A tryptophan on a helix near the end of the chain is the landmark of this site on a bacterial BFN domain-containing protein. A phenylalanine and a lysine share its helix, and a β-strand and a second helix complete the surface. The binder is a nanobody, numbered sequentially along its chain. Every structure and change in binding described here comes from computation, not from observation.

The target sequence is: MYIQMKVAGLTLDSSSNTPVLLLRDEAEKHLVPIWIGIVEASAIATELEKIPIARPMTHDLIKSVVVALGATVERVEVTDLRDNTYYAAIHMRTAQGVHVIDARPSDAIALALRAGANIFVEERVIEKSTRGGESPHSGSSDKDKWTEFLESLDPEDFGKYKM

The starting nanobody, which serves as the first lead, is: QVQLVESGGGVVQAGGSLRLSCAASGSIFSINAMAWYRQAPGNVRRLVAAIFVLDDRTNYEDSVRGRFTISRDNAENTVSLQMNSLKPEDTAIYYCNVERNNFPLGKKVNSWGQGTQVTVSS

Predicted starting complex, target first:
Amino acid sequence: MYIQMKVAGLTLDSSSNTPVLLLRDEAEKHLVPIWIGIVEASAIATELEKIPIARPMTHDLIKSVVVALGATVERVEVTDLRDNTYYAAIHMRTAQGVHVIDARPSDAIALALRAGANIFVEERVIEKSTRGGESPHSGSSDKDKWTEFLESLDPEDFGKYKM
Amino acid sequence: QVQLVESGGGVVQAGGSLRLSCAASGSIFSINAMAWYRQAPGNVRRLVAAIFVLDDRTNYEDSVRGRFTISRDNAENTVSLQMNSLKPEDTAIYYCNVERNNFPLGKKVNSWGQGTQVTVSS
Repeated sequence: MYIQMKVAGLTLDSSSNTPVLLLRDEAEKHLVPIWIGIVEASAIATELEKIPIARPMTHDLIKSVVVALGATVERVEVTDLRDNTYYAAIHMRTAQGVHVIDARPSDAIALALRAGANIFVEERVIEKSTRGGESPHSGSSDKDKWTEFLESLDPEDFGKYKM
Repeated sequence: QVQLVESGGGVVQAGGSLRLSCAASGSIFSINAMAWYRQAPGNVRRLVAAIFVLDDRTNYEDSVRGRFTISRDNAENTVSLQMNSLKPEDTAIYYCNVERNNFPLGKKVNSWGQGTQVTVSS
């Protein structure tokens, strides 16, 4: 019932200006978008791009606590999608066995990336996230988004001049 | 940092076709959109076509709509521009553009290719 997936990237939903975490399976048959908060997107991006950080951030601290207690993040799972809310679980192995910890997918995945743990998604979640109805479209909406794209450009980026 | 490598430019007669390709590498995890711009002599650089990563939605400059098709290949992180029914007024340097987010800094960042010349002769 679970499919192993990888973080394919982060993008922005321009209609809501909200970060979107993209998960994709190795066969590239499925794409699962998960809308997340900006703070959680920053934590994920920092690890994906291996950005050096002067001090440990919250998710780095969580990993350090896990390691200090002799535990291992065994895997994380995106377990359900109900009422537009995604649910996740962290499977933590200790000397006493496996503990299942409720988490937001964004936090579970931020931890999984730091811990090198695999990410799994329940098939029903994949079905629910890919079965969306036909997206509304509009020529006037296209014009507004075109204007928004142009306004996002930095004039300093137009030249071929780069260091 | 994103590096962009363009290919596919050249000289073609009016009515012909060309396919431009652009491969992105480096900090590619946070890409919002990929685009093609062009700059004709004596003119400013103008957006030709864009494709958004979330939903592959596309936008086109009116003068190329129906003749040009932008597409991308997620597995290879490439964007392509199929240019059909080319006209002399399509002659320009074509530039690949990638817009990404620096989520830690809350900024959008644009990266540009070096440009590839497309020349359409009468």

At the outset, CDR1 lies along the target's strand at Leu10 to Leu12, and CDR2 reaches the helix bearing Lys145, Trp146 and Phe149. From CDR3, Phe103 rests in a hydrophobic patch between the target's strand and second helix.

The first step, S30G with I31V in CDR1, produces weaker predicted binding. The binder's Ser30 hydrogen-bonds to the target's Glu49, which glycine cannot do with no side chain. Val31 keeps the backbone bond to target Thr11, but neighboring Phe29 loses its backbone pairing with target Leu10, despite gaining some packing. A more flexible loop may sit less well against the strand. The starting design remains the current lead.

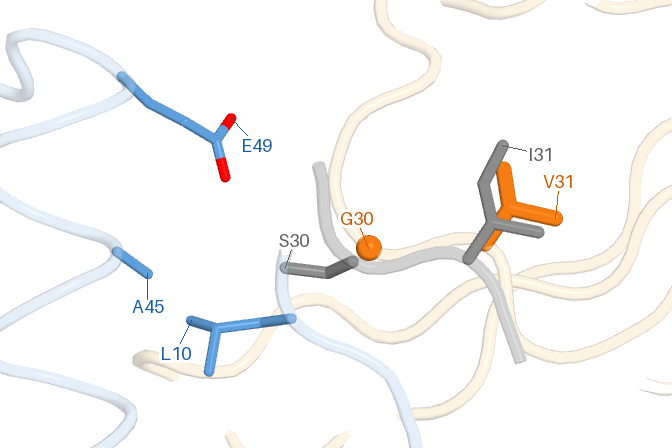
S30G and I31V near target Leu10, Ala45 and Glu49, with old side chains gray, new ones orange and target residues blue. These views use one predicted model apiece and draw its polar contacts as dashes; the text counts only contacts that most of the models share.

The variant combining L54R in CDR2 with R100K in CDR3 is predicted to lower affinity sharply, and it is dropped. The binder's Leu54 packs against target Thr11, Asp13 and Val20, whereas Arg100 only grazes target Glu49. The variant has no reliable placement on the target, so its contacts cannot be read. A long, charged arginine in leucine's place is the likelier cause.

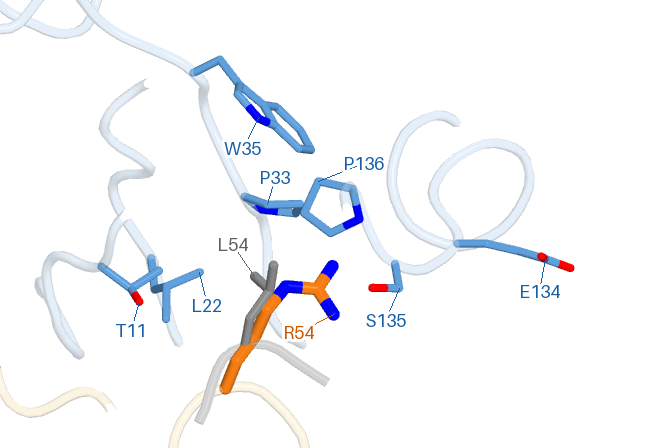
L54R with target Thr11, Leu22, Pro33 and Trp35.

Swapping in F29Y and R57Q leaves an about equally good binder in the model. Tyr29 preserves the pairing with target Leu10 and adds contacts with target Gly9 and Glu49, although Ser30 loses its bond to that glutamate. In CDR2, Gln57 removes a positive charge from beside the target's Lys145 and touches its Asp142 instead. Gains and losses may cancel, and neither change is kept.

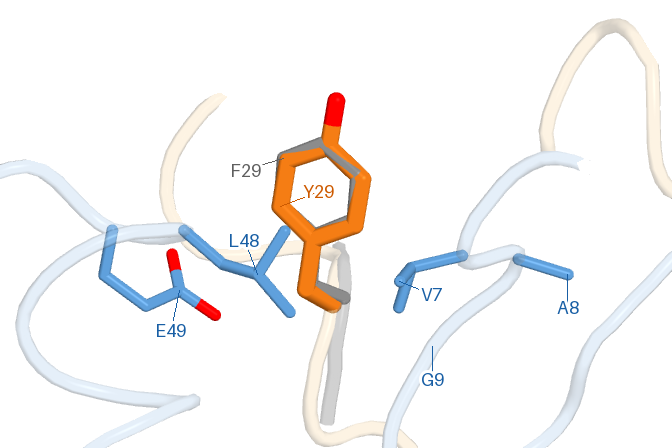
F29Y with target Gly9, Leu48 and Glu49.

Together, L54I, R100N and K108D give much weaker predicted binding, with no trustworthy pose. Isoleucine is as hydrophobic as leucine, but it branches closer to the backbone and may fit differently against target Thr11 and Val20. The CDR3 changes also remove positive charge and reverse it at Lys108, which packs on target Ser152. These effects cannot be separated, and the current lead stands.

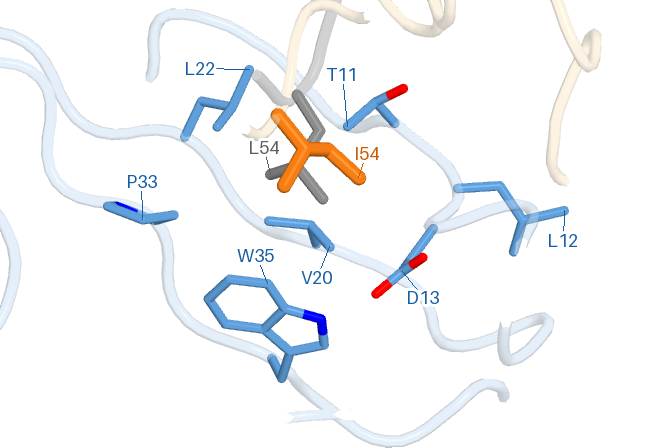
L54I with target Thr11, Asp13, Val20 and Leu22.

The next variant, I31N, A50Y and N59V, is computed to reduce affinity greatly and is set aside. In the current lead, Ile31 bonds to target Thr11 through its backbone, while Ala50 and Asn59 in CDR2 lie against target Phe149 and Trp146, respectively. A tyrosine may not fit where alanine already touches an aromatic ring, but without a dependable pose this remains conjecture.

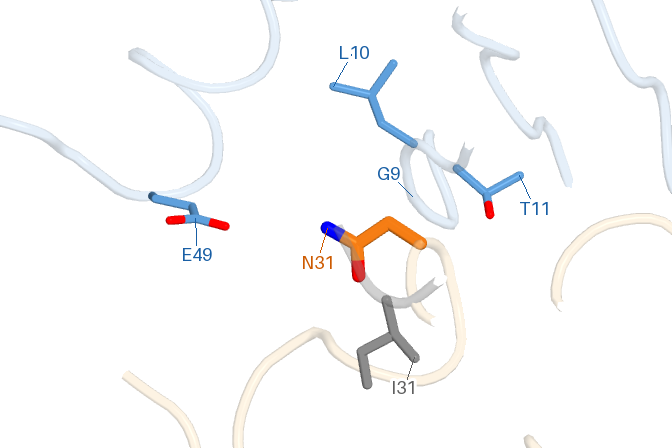
I31N, laid onto the earlier design's pose, near target Leu10, Thr11 and Glu49.

Introducing N32Y and P104W leaves predicted binding about where it was. In CDR1, Tyr32 trades asparagine's hydrogen bonds to target Thr11 and Leu12 for packing on Leu12 and a bond to the target's Ser14. In CDR3, Trp104 covers target Thr46, Ile51, Ile53 and Met57, where proline makes little contact, but Phe103 slips off target Ala45. The extra surface brings no net benefit, so the current lead is retained.

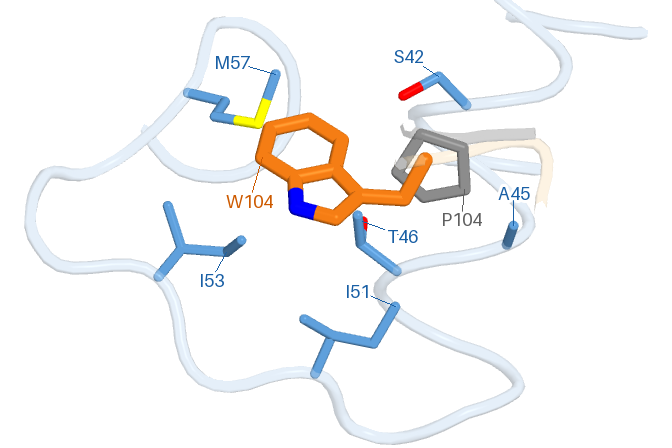
P104W with target Thr46, Ile51, Ile53 and Met57.

What S30I, V53S and L54N produce is far weaker predicted binding and no credible complex. Ile30 cannot make serine's bond to target Glu49. In CDR2, Val53, which skims target Thr11 and Leu22, and the well-packed Leu54 both become polar, plausibly a poor match for a largely hydrophobic surface. None of these changes goes forward.

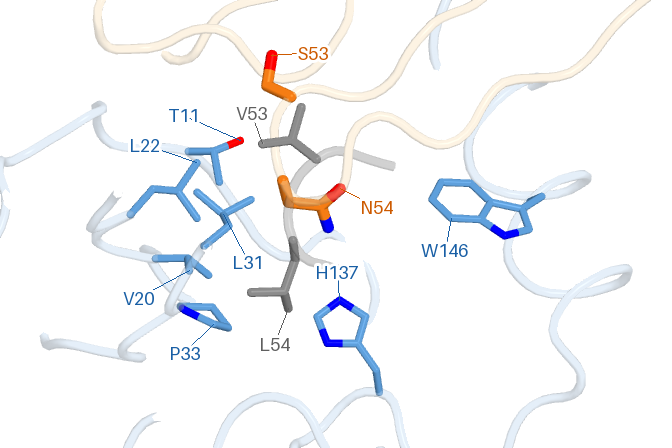
V53S and L54N with target Thr11, Val20 and Leu22.

The combination of S30K, N32S and N110T is predicted to be strongly affinity-lowering and is discarded. Lysine might seem a natural partner for target Glu49, yet the variant finds no convincing pose. Ser32 may be too short to reproduce asparagine's bonds to target Thr11 and Leu12, and Thr110 alters a CDR3 contact with target Leu153. Any of them could be responsible.

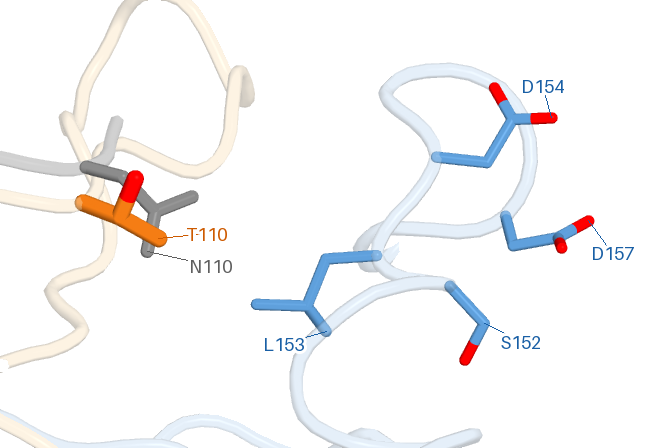
N110T with target Ser152, Leu153 and Asp154.

Swapping in F52L and R57S, both in CDR2, yields a stronger binder in the model. Where Phe52 rests on target Phe149, Leu52 packs against target Lys145 and Trp146. Arg57 holds a like charge near that lysine, whereas Ser57 hydrogen-bonds to it, and the binder's Asp55 now forms a salt bridge with it too. Removing the charge with glutamine brought no net gain earlier, so the new pairing or the leucine probably matters as well. This variant becomes the current lead.

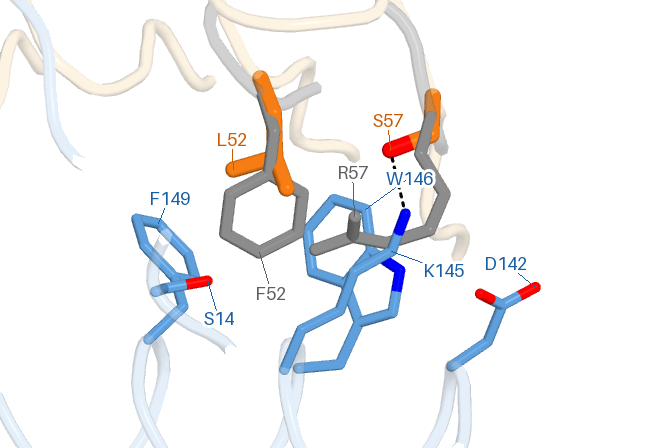
F52L and R57S with target Lys145, Trp146 and Phe149.

With L54F, D55N and S57R, predicted binding weakens greatly. The salt bridge and hydrogen bond to target Lys145 both vanish, and the nanobody shifts on the target. Asn55 and Arg57 end up merely brushing the region of target Leu150, while Phe54 moves toward target Leu22 and Arg24. Losing the lysine's partners and enlarging residue 54 could each dislodge CDR2. The current lead is unchanged.

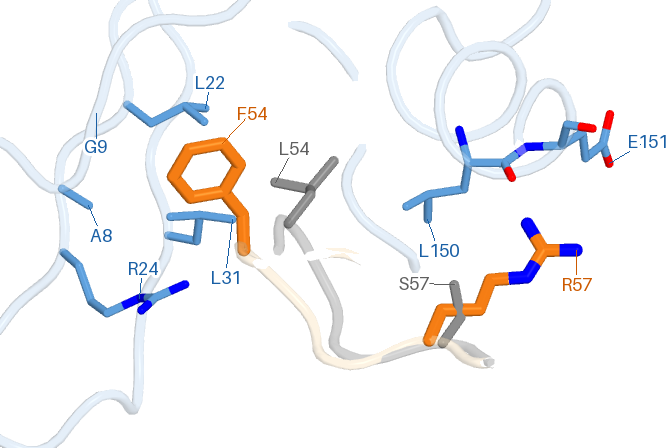
L54F and S57R, with the old binder laid onto the new pose, near target Leu22, Arg24 and Leu150.

The pair A33I and P104Y is computed to roughly preserve affinity. In CDR1, Ile33 packs on target Phe149 just as alanine does. Tyr104 reaches target Thr46, Ile51 and Ile53, but the binder's Glu99 loses its hydrogen bond to target Ser152. Once again an aromatic ring at 104 adds contact without evident profit, and the pair is not adopted.

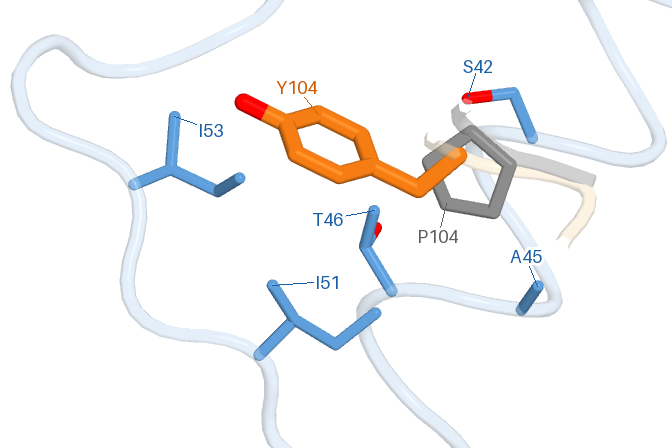
P104Y with target Thr46, Ile51 and Ile53.

Making I31L and N101V strengthens predicted binding. Leu31 retains the backbone bond to target Thr11, so the contacts reveal no advantage for its side chain. In CDR3, Asn101 hardly meets the strand, but Val101 packs on target Leu12, and Phe103 gains contact with target Thr11. Better hydrophobic cover of the strand is a reasonable explanation, and both changes enter the current lead.

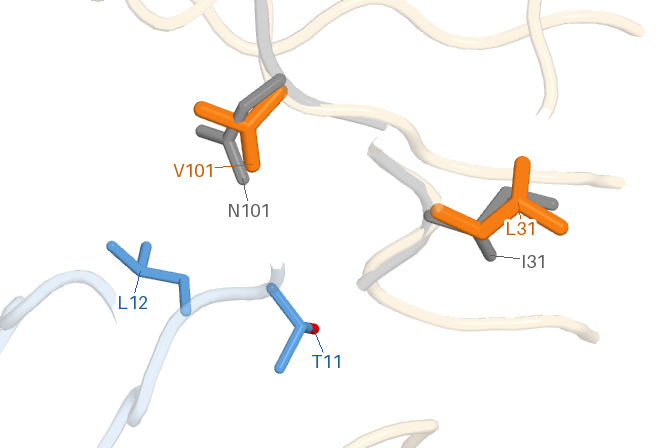
I31L and N101V with target Thr11 and Leu12.

What N59R and F103L produce is a large loss in predicted binding. Arg59 still lies on target Trp146, and the binder's Lys108 even gains a salt bridge to target Glu148. Leu103, however, keeps only the target's Ala41 and Ala45, giving up the ring's contacts with Leu10, Thr11 and Pro19. Leucine appears too small to span this patch, though arginine may share the blame. The current lead stays.

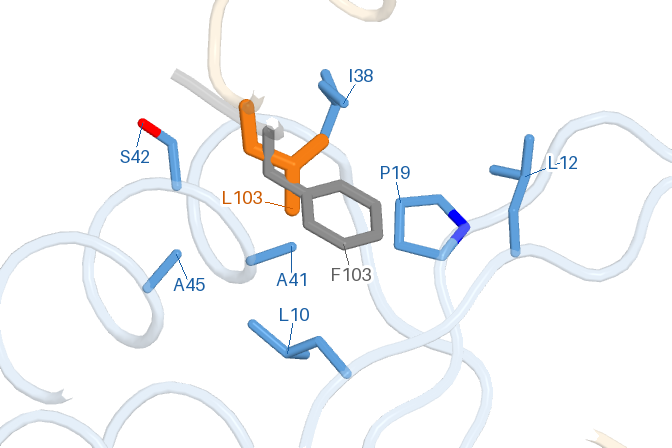
F103L with target Leu10, Pro19, Ala41 and Ala45.

The variant carrying F29Y, S30T and P104N is predicted to enhance affinity. Tyr29 adds a backbone hydrogen bond to target Glu49, which the binder's Ser27 also engages. Thr30 makes only glancing contact, as Ser30 does by this stage. Asn104 hydrogen-bonds to Ser42 and Thr46 on the target's helix, which proline's side chain cannot do. Since F29Y appeared earlier without net gain, Asn104 is an attractive explanation, though it is not tested alone. All three changes pass into the current lead.

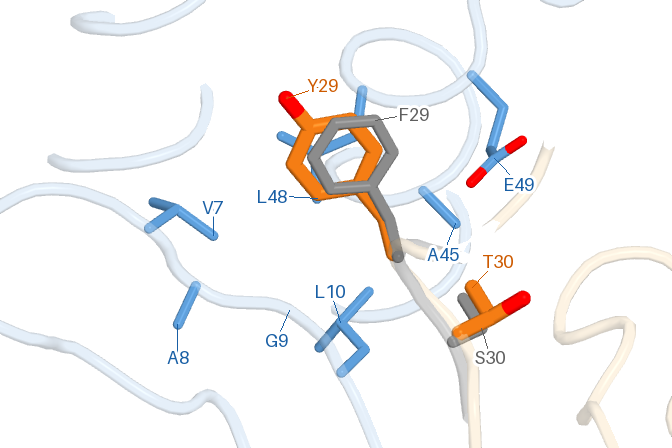
F29Y and S30T with target Leu10, Leu48 and Glu49.

Swapping in Y29H and L54H leaves a much weaker binder in the model. His29 keeps tyrosine's contacts with target Leu10, Leu48 and Glu49. His54, by contrast, touches only target Asp13 and loses Thr11 and Val20, which points to the missing leucine as the main cost. The variant is not kept.

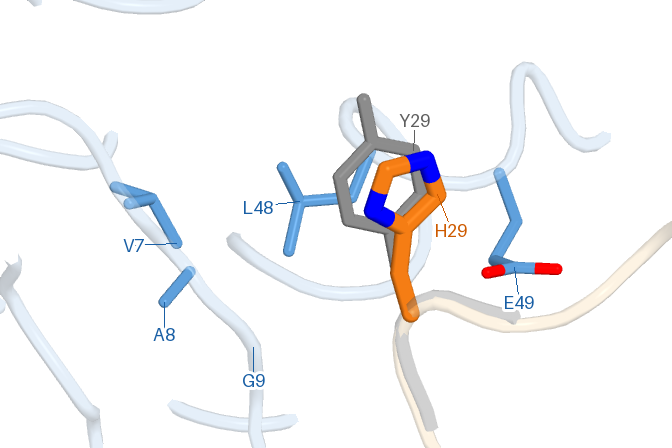
Y29H with target Gly9, Leu48 and Glu49.

The best design overall therefore carries F29Y, S30T, I31L, F52L, R57S, N101V and P104N. It is predicted to bind far better than the starting nanobody, with a confidently modelled interface.

Its sequence is: QVQLVESGGGVVQAGGSLRLSCAASGSIYTLNAMAWYRQAPGNVRRLVAAILVLDDSTNYEDSVRGRFTISRDNAENTVSLQMNSLKPEDTAIYYCNVERVNFNLGKKVNSWGQGTQVTVSS

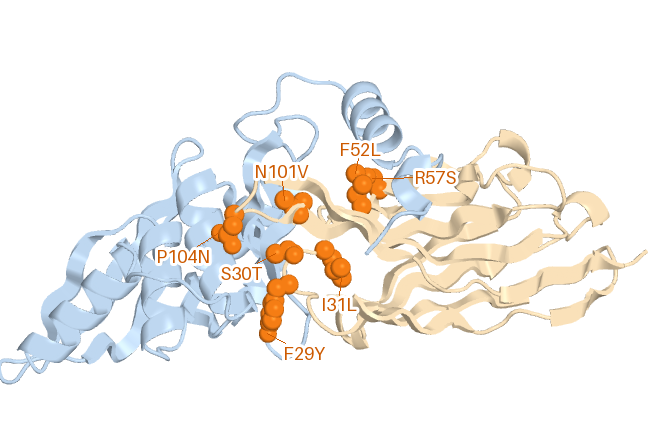
The final complex, with the target pale blue, the binder pale orange and side chains that differ from the start as orange spheres.

The predictions favor a binder that grips the target's strand and both helices. Along the strand, CDR1 pairs through the backbone of Tyr29 and Leu31 with target Leu10 and Thr11, supported by hydrogen bonds from Asn32. Hydrophobic side chains cover the surface nearby: Leu54 on target Thr11 and Val20, Val101 on target Leu12, and the ring of Phe103 between target Leu10, Pro19 and Ala45. Every variant that replaces Leu54 or Phe103 fares much worse, although always alongside other changes.

On the helices, the predictions favor matched chemistry over bulk. Target Lys145 is best served by an acid at binder position 55 and a small hydroxyl at 57, while target Trp146 and Phe149 suit the compact Ala50, Leu52 and Asn59. Target Ser42 and Thr46 suit a small polar residue at 104, where aromatic rings bring no net gain. The things to avoid are positive charge beside target Lys145, glycine at binder position 30, a smaller side chain at 103, and departures from leucine at 54, even conservative ones.